# Tuning a minibinder against an anti-sigma factor antagonist

The target was an anti-sigma factor antagonist from an Armatimonadota bacterium.

Target sequence: MTVKLRDATGVAVIEPEGRLDARTAGALRRRLKDLIEGGRHQIVADLRRVEFVDSVGLAALVSGLKLARTHAGDLRLAALQDPVRMIFEITRLYRTFDIHEDPADAVEAFARSMAPRPHAAGVQSVARA

Starting binder: SLERRLERLQRRLDRSLFGSDDPESYEEILAQFFIVFYPLLSSSSGSSSPYLERYRRRNARHVREILDNYEERRSQ

The two are predicted to dock like this:
Amino acid sequence: MTVKLRDATGVAVIEPEGRLDARTAGALRRRLKDLIEGGRHQIVADLRRVEFVDSVGLAALVSGLKLARTHAGDLRLAALQDPVRMIFEITRLYRTFDIHEDPADAVEAFARSMAPRPHAAGVQSVARA
Amino acid sequence: SLERRLERLQRRLDRSLFGSDDPESYEEILAQFFIVFYPLLSSSSGSSSPYLERYRRRNARHVREILDNYEERRSQ
Repeated sequence: MTVKLRDATGVAVIEPEGRLDARTAGALRRRLKDLIEGGRHQIVADLRRVEFVDSVGLAALVSGLKLARTHAGDLRLAALQDPVRMIFEITRLYRTFDIHEDPADAVEAFARSMAPRPHAAGVQSVARA
Repeated sequence: SLERRLERLQRRLDRSLFGSDDPESYEEILAQFFIVFYPLLSSSSGSSSPYLERYRRRNARHVREILDNYEERRSQ
């Protein structure tokens, strides 16, 4: 498995490829740990090139999620292929992870959480009508 | 029942994920979802749900391989 880092707006984007299984999960787990303990607590895993995930691969992602949340961050996922999406449905992990169609959407969601929310008053005004 | 078993597994996963003192293996919990779910994918008479029918035809081999990998690791 090859893990690529793309720094977009202070968010770490990793791009695993092929299979997330017992042969590759260790490298993924170490990479996530290094990022988080090195100060990058907002991480997106772009899974567009991941074709297979098993329980060991899922466990690496879940461990990364827990570690990121321990550091007040998050591990978000993007671009799941259909076979992998089914795996997340079977294990009900779609309720545990924040999953996006495009990694850019996940990155934007992180950036929005760091900015003030000036349009909330507009939503409140509509509710009174 | 199947729903009860899946709910129990979900509670185990949540406890392990949100608990600070429980070192339970995520792999073991996640593998149980596949063990419980696989009979529905491998049996035509178990396909009472349209969405399970989609999973059966295209993805049963994926789940079979997951279980094979899990069994290999356990037998070491």

All structures here, and all gains, losses and ties, were computed rather than measured.

## Step 1

The binder received histidine in place of Tyr26, which lay against the target's Ala59, Val62 and Ser63, and serine in place of Arg73, which touched the target's Ala22 and Val56. Predicted engagement with the target stayed about level, and the starting design was kept. His26 held both nonpolar contacts and hydrogen-bonded to Ser63, while Ser73 made no lasting contact. Either neither mutation mattered much, or they offset each other.

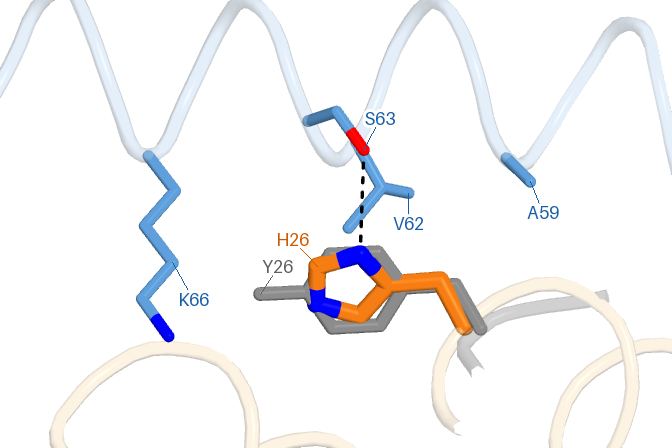
Histidine in place of Tyr26 near target Ala59, Val62, Ser63 and Lys66, with the old side chain gray, the new one orange and target residues blue. Each close-up shows one of several predicted models, with close polar atoms joined by dashes; some don't hold up in repeat predictions, and the text doesn't count them.

## Step 2

Next came aspartate in place of Glu3, glutamine in place of Glu27, glutamate in place of Arg54 and leucine in place of Ile66. Glu3 had paired with target Arg92, Glu27 had touched Ser55 and Val56, and Ile66 had sat against Phe52, Asp54 and Ile87. With these installed, the binder was predicted to be inferior and was dropped. It shifted on the target, taking Gln27 to Ala59 and Leu66 to Arg95, and the shorter Asp3 made no salt bridge. Leaving the Phe52 patch may have been costly.

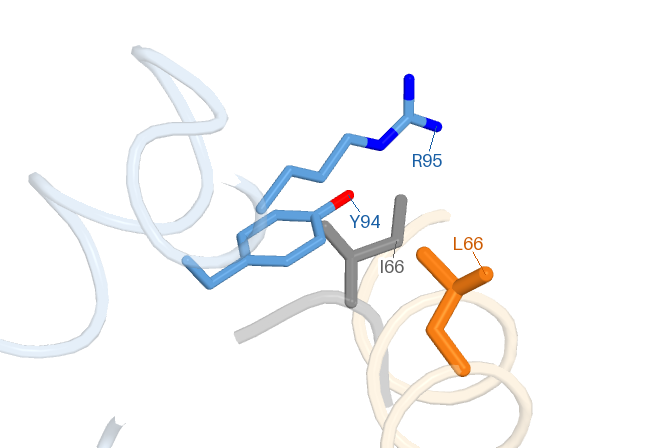
Leucine in place of Ile66 with target Tyr94 and Arg95, the old binder overlaid on the new pose.

## Step 3

This step put alanine in place of Phe18, isoleucine in place of Phe34, leucine in place of Ile66 and phenylalanine in place of Asn69. Phe18 and Asn69 only grazed the target, but Phe34 nestled among its Ser55, Leu58, Ile87, Ile90 and Thr91, and Ile66 shared Ile87. When these were introduced, predicted binding weakened sharply, and they were discarded. No reliable complex emerged, perhaps because two neighboring hydrophobic contacts were reshaped at once.

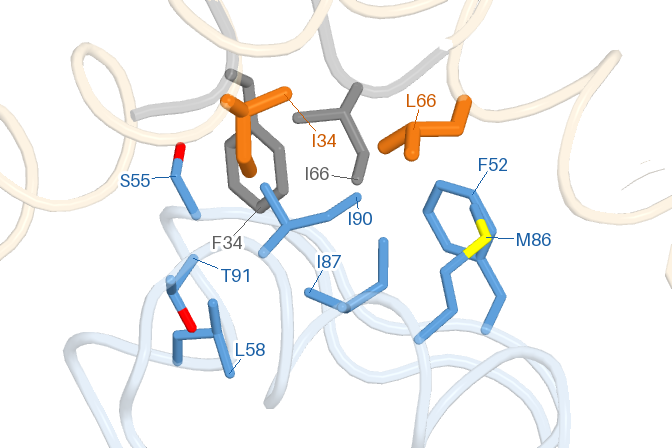
Isoleucine in place of Phe34 and leucine in place of Ile66, with target residues including Phe52, Leu58, Ile87 and Ile90.

## Step 4

The mutations were histidine in place of Leu17, serine in place of Glu27, tyrosine in place of Phe37 and phenylalanine in place of Tyr55. On the target, Leu17 had touched Leu65 and Lys66, Glu27 Ser55 and Val56, and Phe37 Ile90; Tyr55 had met Met86 and hydrogen-bonded to Glu89. This binder was predicted to fall far short of the best design so far and was dropped. Its placement was uncertain, though a polar ring at binder position 17 could have suited that greasy contact poorly.

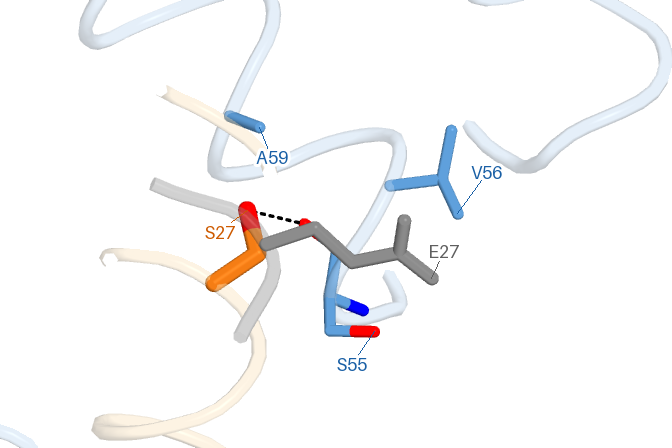
Serine in place of Glu27, with target Ser55, Val56 and Ala59.

## Step 5

The binder took glutamine in place of Leu6, phenylalanine in place of Leu17, proline in place of Phe37 and aspartate in place of Arg54. The first three had rested on target Arg92, Leu65 and Lys66, and Ile90, respectively. Following these mutations, the target was expected to be bound much worse, and none was kept. There was no dependable model to inspect, but proline lacks a backbone amide hydrogen and may have disrupted the binder's second helix.

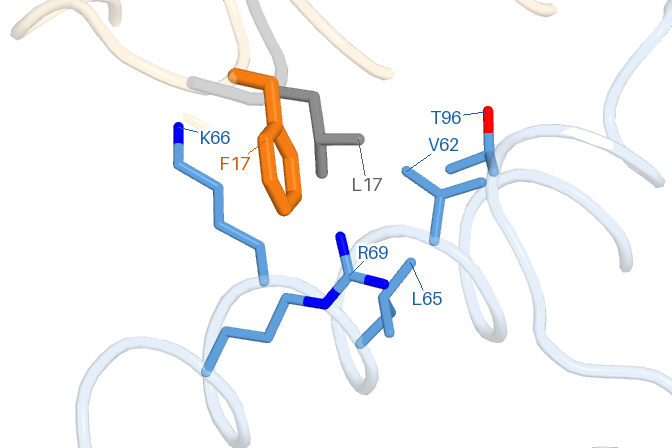
Phenylalanine in place of Leu17, with target Val62, Leu65, Lys66, Arg69 and Thr96.

## Step 6

Here the binder had glutamate in place of Leu13, phenylalanine in place of Tyr26, tyrosine in place of Phe33 and alanine in place of Arg54. Leu13 had brushed target Leu93, Tyr26 had covered Ala59, Val62 and Ser63, and Phe33 had lain along Ile90, Thr91 and Arg92. Afterward, predicted affinity was far lower, and the variant was set aside. The complex could not be modelled with confidence; a charge beside Leu93 is one possible culprit.

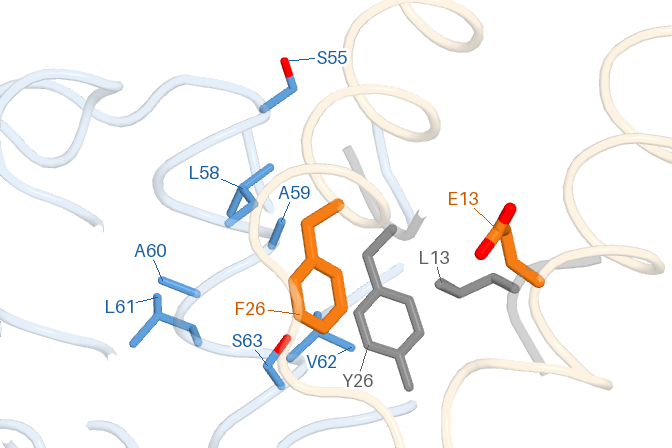
Phenylalanine in place of Tyr26 and glutamate in place of Leu13, overlaid on the earlier pose, with target Ser55 and Leu58 through Ser63.

## Step 7

Tyrosine in place of Phe33, next to target Ile90, returned with phenylalanine in place of Leu13 and lysine in place of both Arg54 and Glu65. Glu65 had touched target Phe52 and formed a salt bridge with Arg19. Predicted engagement faded badly, and the variant was dropped. No trustworthy arrangement was found. Lys65 would face a like charge in Arg19, although Tyr33, shared with the previous step, was also suspect.

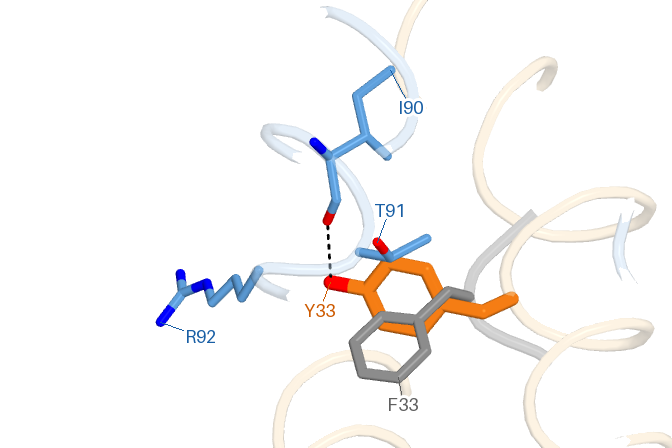
Tyrosine in place of Phe33, with target Ile90, Thr91 and Arg92.

## Step 8

This step tried methionine in place of Phe18, which skimmed target Arg69, and arginine in place of Glu27, which touched Ser55 and Val56. With both installed, the binder was predicted to be much poorer and was not retained. Met18 had no stable partner, Arg27 only brushed Ala59, and the bridge from binder Glu3 to target Arg92 disappeared. A long, positive side chain may fit badly on this small, uncharged patch.

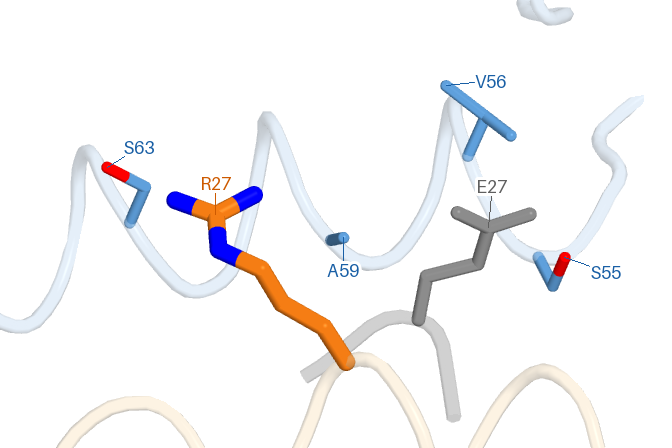
Arginine in place of Glu27, with target Ser55, Val56, Ala59 and Ser63.

## Step 9

The binder received valine in place of Pro23, which had no lasting target contact, and tyrosine in place of Phe37, which touched target Ile90. When these were introduced, predicted binding improved, and this became the best design so far. Val23 now met target Arg29 and Ala59, while Tyr37 stayed on Ile90. The added nonpolar contact was the likelier cause, though neither mutation was tested alone. Tyr37 had also appeared in step 4, so that loss probably arose from its companions.

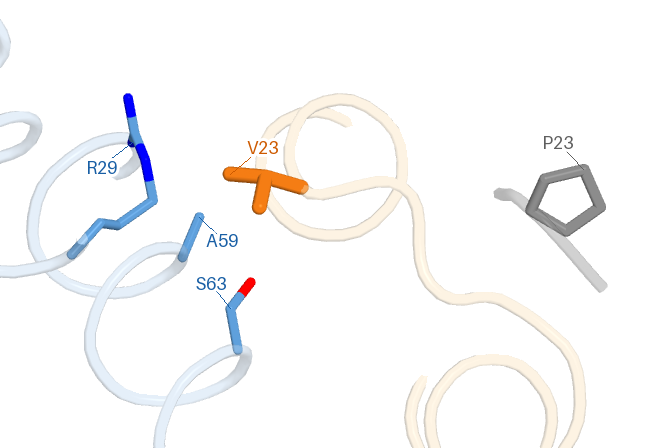
Valine in place of Pro23 with target Arg29, Ala59 and Ser63, the old binder overlaid on the new pose.

## Step 10

Onto that design went leucine in place of Gln10, isoleucine in place of Tyr26, glutamine in place of Glu27 and histidine in place of Tyr55. Gln10 had been grazing the target around Thr91 and Arg92, and Tyr55 its Asp82; Tyr26 and Glu27 retained their original partners. This binder was predicted to outbind the best design so far and replaced it.

Leu10 settled against Thr91 and Arg92, Ile26 kept Ala59 and Val62, Gln27 met Val56 and Ala59, and His55 had no regular partner. Binder Leu13 also engaged target Leu93. A closer nonpolar fit plausibly helped, but the credit belongs to the set, especially as Gln27 had accompanied a loss in step 2.

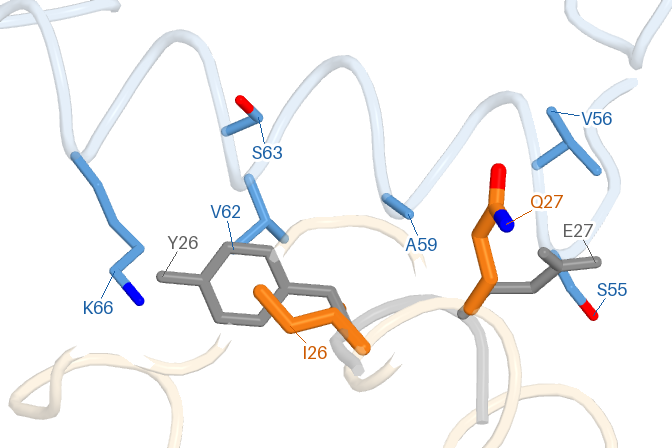
Isoleucine in place of Tyr26 and glutamine in place of Glu27, with target residues including Val56, Ala59 and Val62.

## Step 11

The next set was alanine in place of Leu10, isoleucine in place of Leu17, tyrosine in place of Phe34 and phenylalanine in place of Arg73. By now Leu10 touched target Thr91 and Arg92, Leu17 touched Val62 and Thr96, Phe34 occupied the Leu58 and Ile87 hollow, and Arg73 paired with Asp54. Following these mutations, the target was expected to be held far less well, and they were dropped. Tyr34 kept only Ile87, Ala10 lost Thr91, and Phe73 could not form the salt bridge. The hollow may have had little room for a hydroxyl.

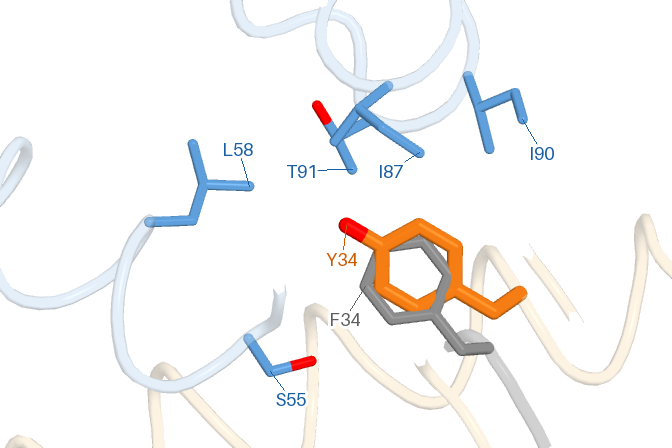
Tyrosine in place of Phe34, with target Ser55, Leu58, Ile87, Ile90 and Thr91.

## Step 12

This variant had phenylalanine in place of both Glu7 and Leu10, isoleucine in place of Leu17 and glutamine in place of Ile66. Glu7 had paired with target Arg92, and Ile66 had covered Phe52, Asp54 and Ile87. Computed affinity fell steeply, and the variant was discarded. Phe10 and Ile17 preserved their predecessors' contacts, but Phe7 lost the salt bridge. Gln66 gave up Phe52 and Ile87 while hydrogen-bonding to Ser55, probably a poor exchange for buried hydrophobic surface.

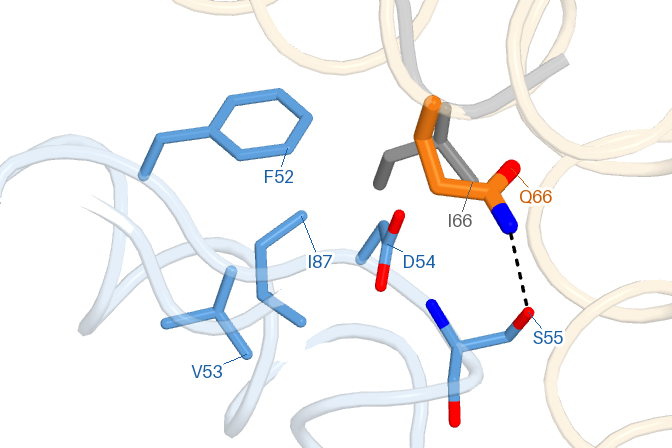
Glutamine in place of Ile66, with target Phe52, Val53, Asp54, Ser55 and Ile87.

## Step 13

The binder took leucine in place of Phe34, which contacted target Leu58, Ile87, Ile90 and Thr91, and arginine in place of Ala60, which had no stable target contact. Predicted engagement dropped heavily, and neither was kept. No convincing complex formed. As with isoleucine earlier, a smaller side chain may have underfilled the hollow, though Arg60 could have contributed.

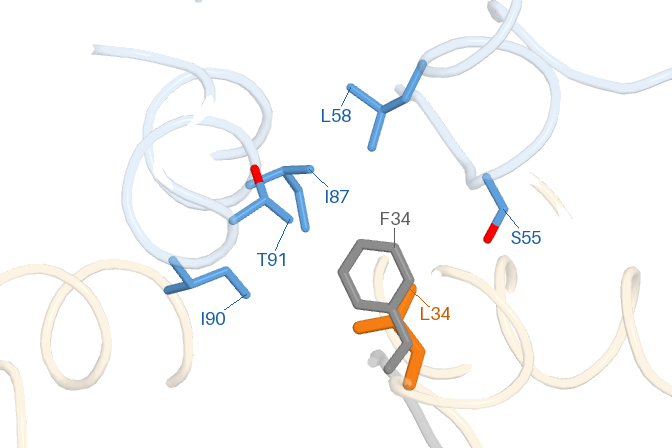
Leucine in place of Phe34, overlaid on the earlier pose, with target Ser55, Leu58, Ile87, Ile90 and Thr91.

## Step 14

Phenylalanine in place of both Leu10 and Arg73 came with glutamate in place of Gln27 and leucine in place of Phe33. The old residues had touched, respectively, target Thr91 and Arg92, Asp54 and Val56, Val56 and Ala59, and Ile90 and Thr91. With these installed, the binder was predicted to be far weaker and was dropped. Phe10 and Glu27 kept the same partners, Leu33 lost Ile90, and Phe73 lost steady contact altogether. Losing the Asp54 bridge may have hurt, though the contacts did not single out a cause.

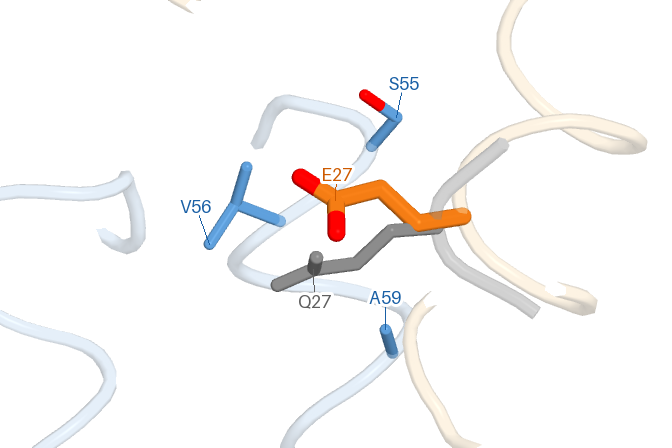
Glutamate in place of Gln27, with target Ser55, Val56 and Ala59.

## Step 15

This step put alanine in place of Ile26, which covered target Ala59 and Val62, and lysine in place of Arg73, the partner of Asp54 and Val56. When these were introduced, predicted binding weakened greatly, and they were discarded. The binding mode was unresolved. Since lysine kept the charge and serine had been tolerated there in step 1, lost bulk at binder position 26 seemed the likelier cause.

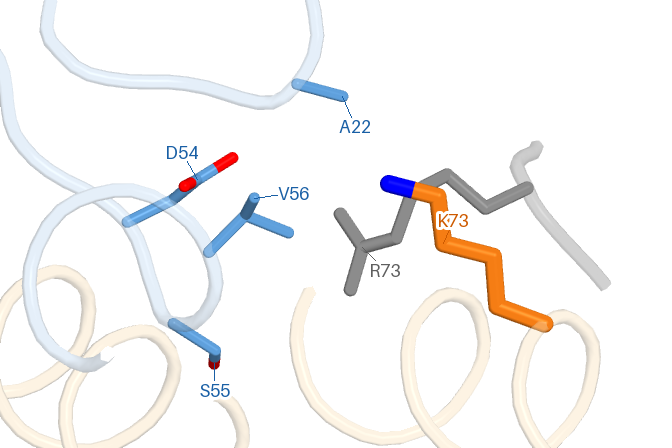
Lysine in place of Arg73, overlaid on the earlier pose, with target Ala22, Asp54, Ser55 and Val56.

## Step 16

The mutations were leucine in place of Val23, isoleucine in place of Ala31, tyrosine in place of Phe33 and valine in place of Ile66. Val23 had touched target Arg29, Ala59 and Ser63, Ala31 had made a backbone hydrogen bond to Ser55, and Phe33 and Ile66 had met Ile90 and Phe52, respectively. This binder was predicted to trail the best design so far by a wide margin and was dropped. Without a reliable model, crowding of Ser55 by Ile31 remained only a guess.

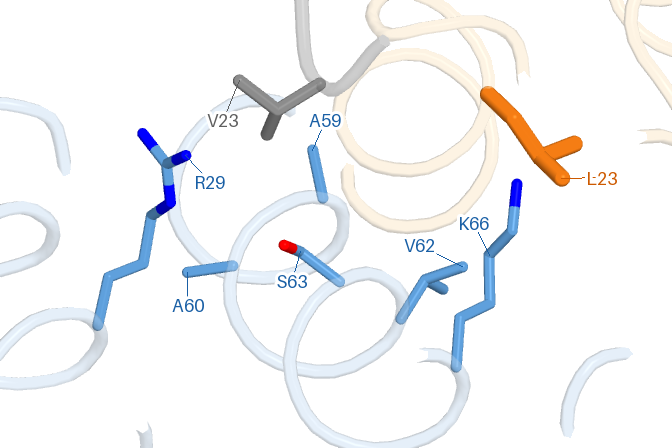
Leucine in place of Val23, overlaid on the earlier pose, with target residues including Arg29, Ala59 and Ser63.

## Step 17

The binder received valine in place of both Phe33, which lay on target Ile90 and Thr91, and Ile35, which had no regular target contact. Following these mutations, the target was expected to be bound about as well, and the best design so far stood. Val33 only skimmed those two residues, and Val35 stayed clear. The ring therefore seemed dispensable, suggesting that step 14's loss lay mostly beyond Leu33.

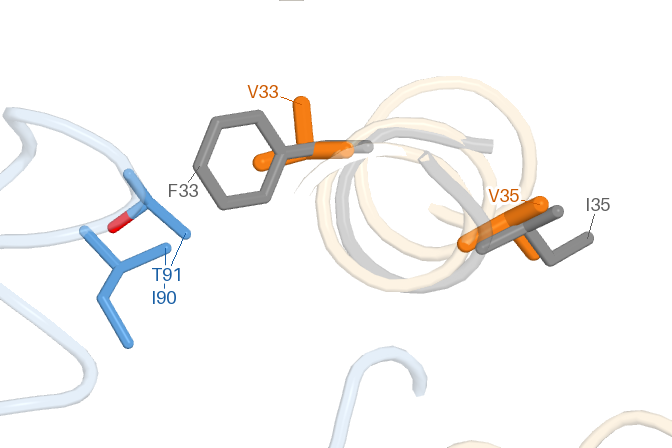
Valine in place of both Phe33 and Ile35, with target Ile90 and Thr91.

## Step 18

Here the binder had glutamine in place of Glu7, lysine in place of Ile26, isoleucine in place of Leu30 and valine in place of Arg73. Glu7 and Arg73 had bridged to target Arg92 and Asp54, while Ile26 and Leu30 had covered Ser55, Leu58, Ala59 and Val62 between them. Afterward, predicted affinity was much lower, and the variant was dropped. No firm placement emerged. Removing two salt bridges while putting a charge on a nonpolar patch could account for that.

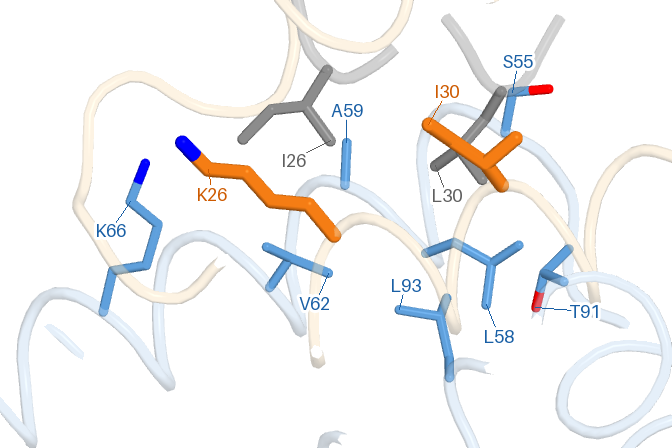
Isoleucine in place of Leu30 and lysine in place of Ile26, overlaid on the earlier pose, with target residues including Leu58, Ala59 and Val62.

## What this target wants from a binder

The best design overall came from step 10 and carried Leu10, Val23, Ile26, Gln27, Tyr37 and His55. It was predicted to bind far better than the start, with a confidently modelled interface.

Final binder: SLERRLERLLRRLDRSLFGSDDVESIQEILAQFFIVYYPLLSSSSGSSSPYLERHRRRNARHVREILDNYEERRSQ

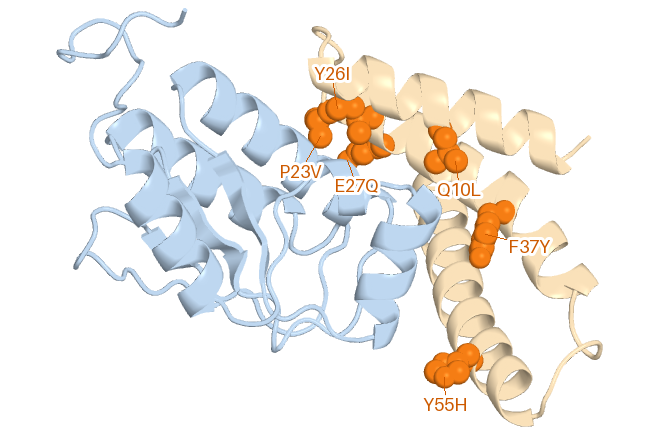
The whole final complex, with the target pale blue, the binder pale orange and side chains that differ from the start as orange spheres.

The predictions favored a hydrophobic center: binder Phe34 among target Leu58, Ile87, Ile90 and Thr91, and binder Ile66 and His62 against Phe52 and Ile87. Beside it, binder Val23, Ile26, Leu30 and neutral Gln27 covered the target surface around Ala59. Leucines at binder positions 10, 13 and 17 suited target Thr91, Leu93 and Val62, respectively. At the rim, the favored design paired its Glu7, Glu65 and Arg73 with target Arg92, Arg19 and Asp54, and offered backbone hydrogen bonds to Lys66.

Binder position 33 tolerated valine, whereas every variant with tyrosine there fared badly. The predictions also argued against replacing Phe34, Ile66 or Leu17, putting alanine or lysine at position 26 or arginine at 27, reversing Glu65's charge, or placing proline at 37. Because mutations always came in groups, each of these preferences remains an inference.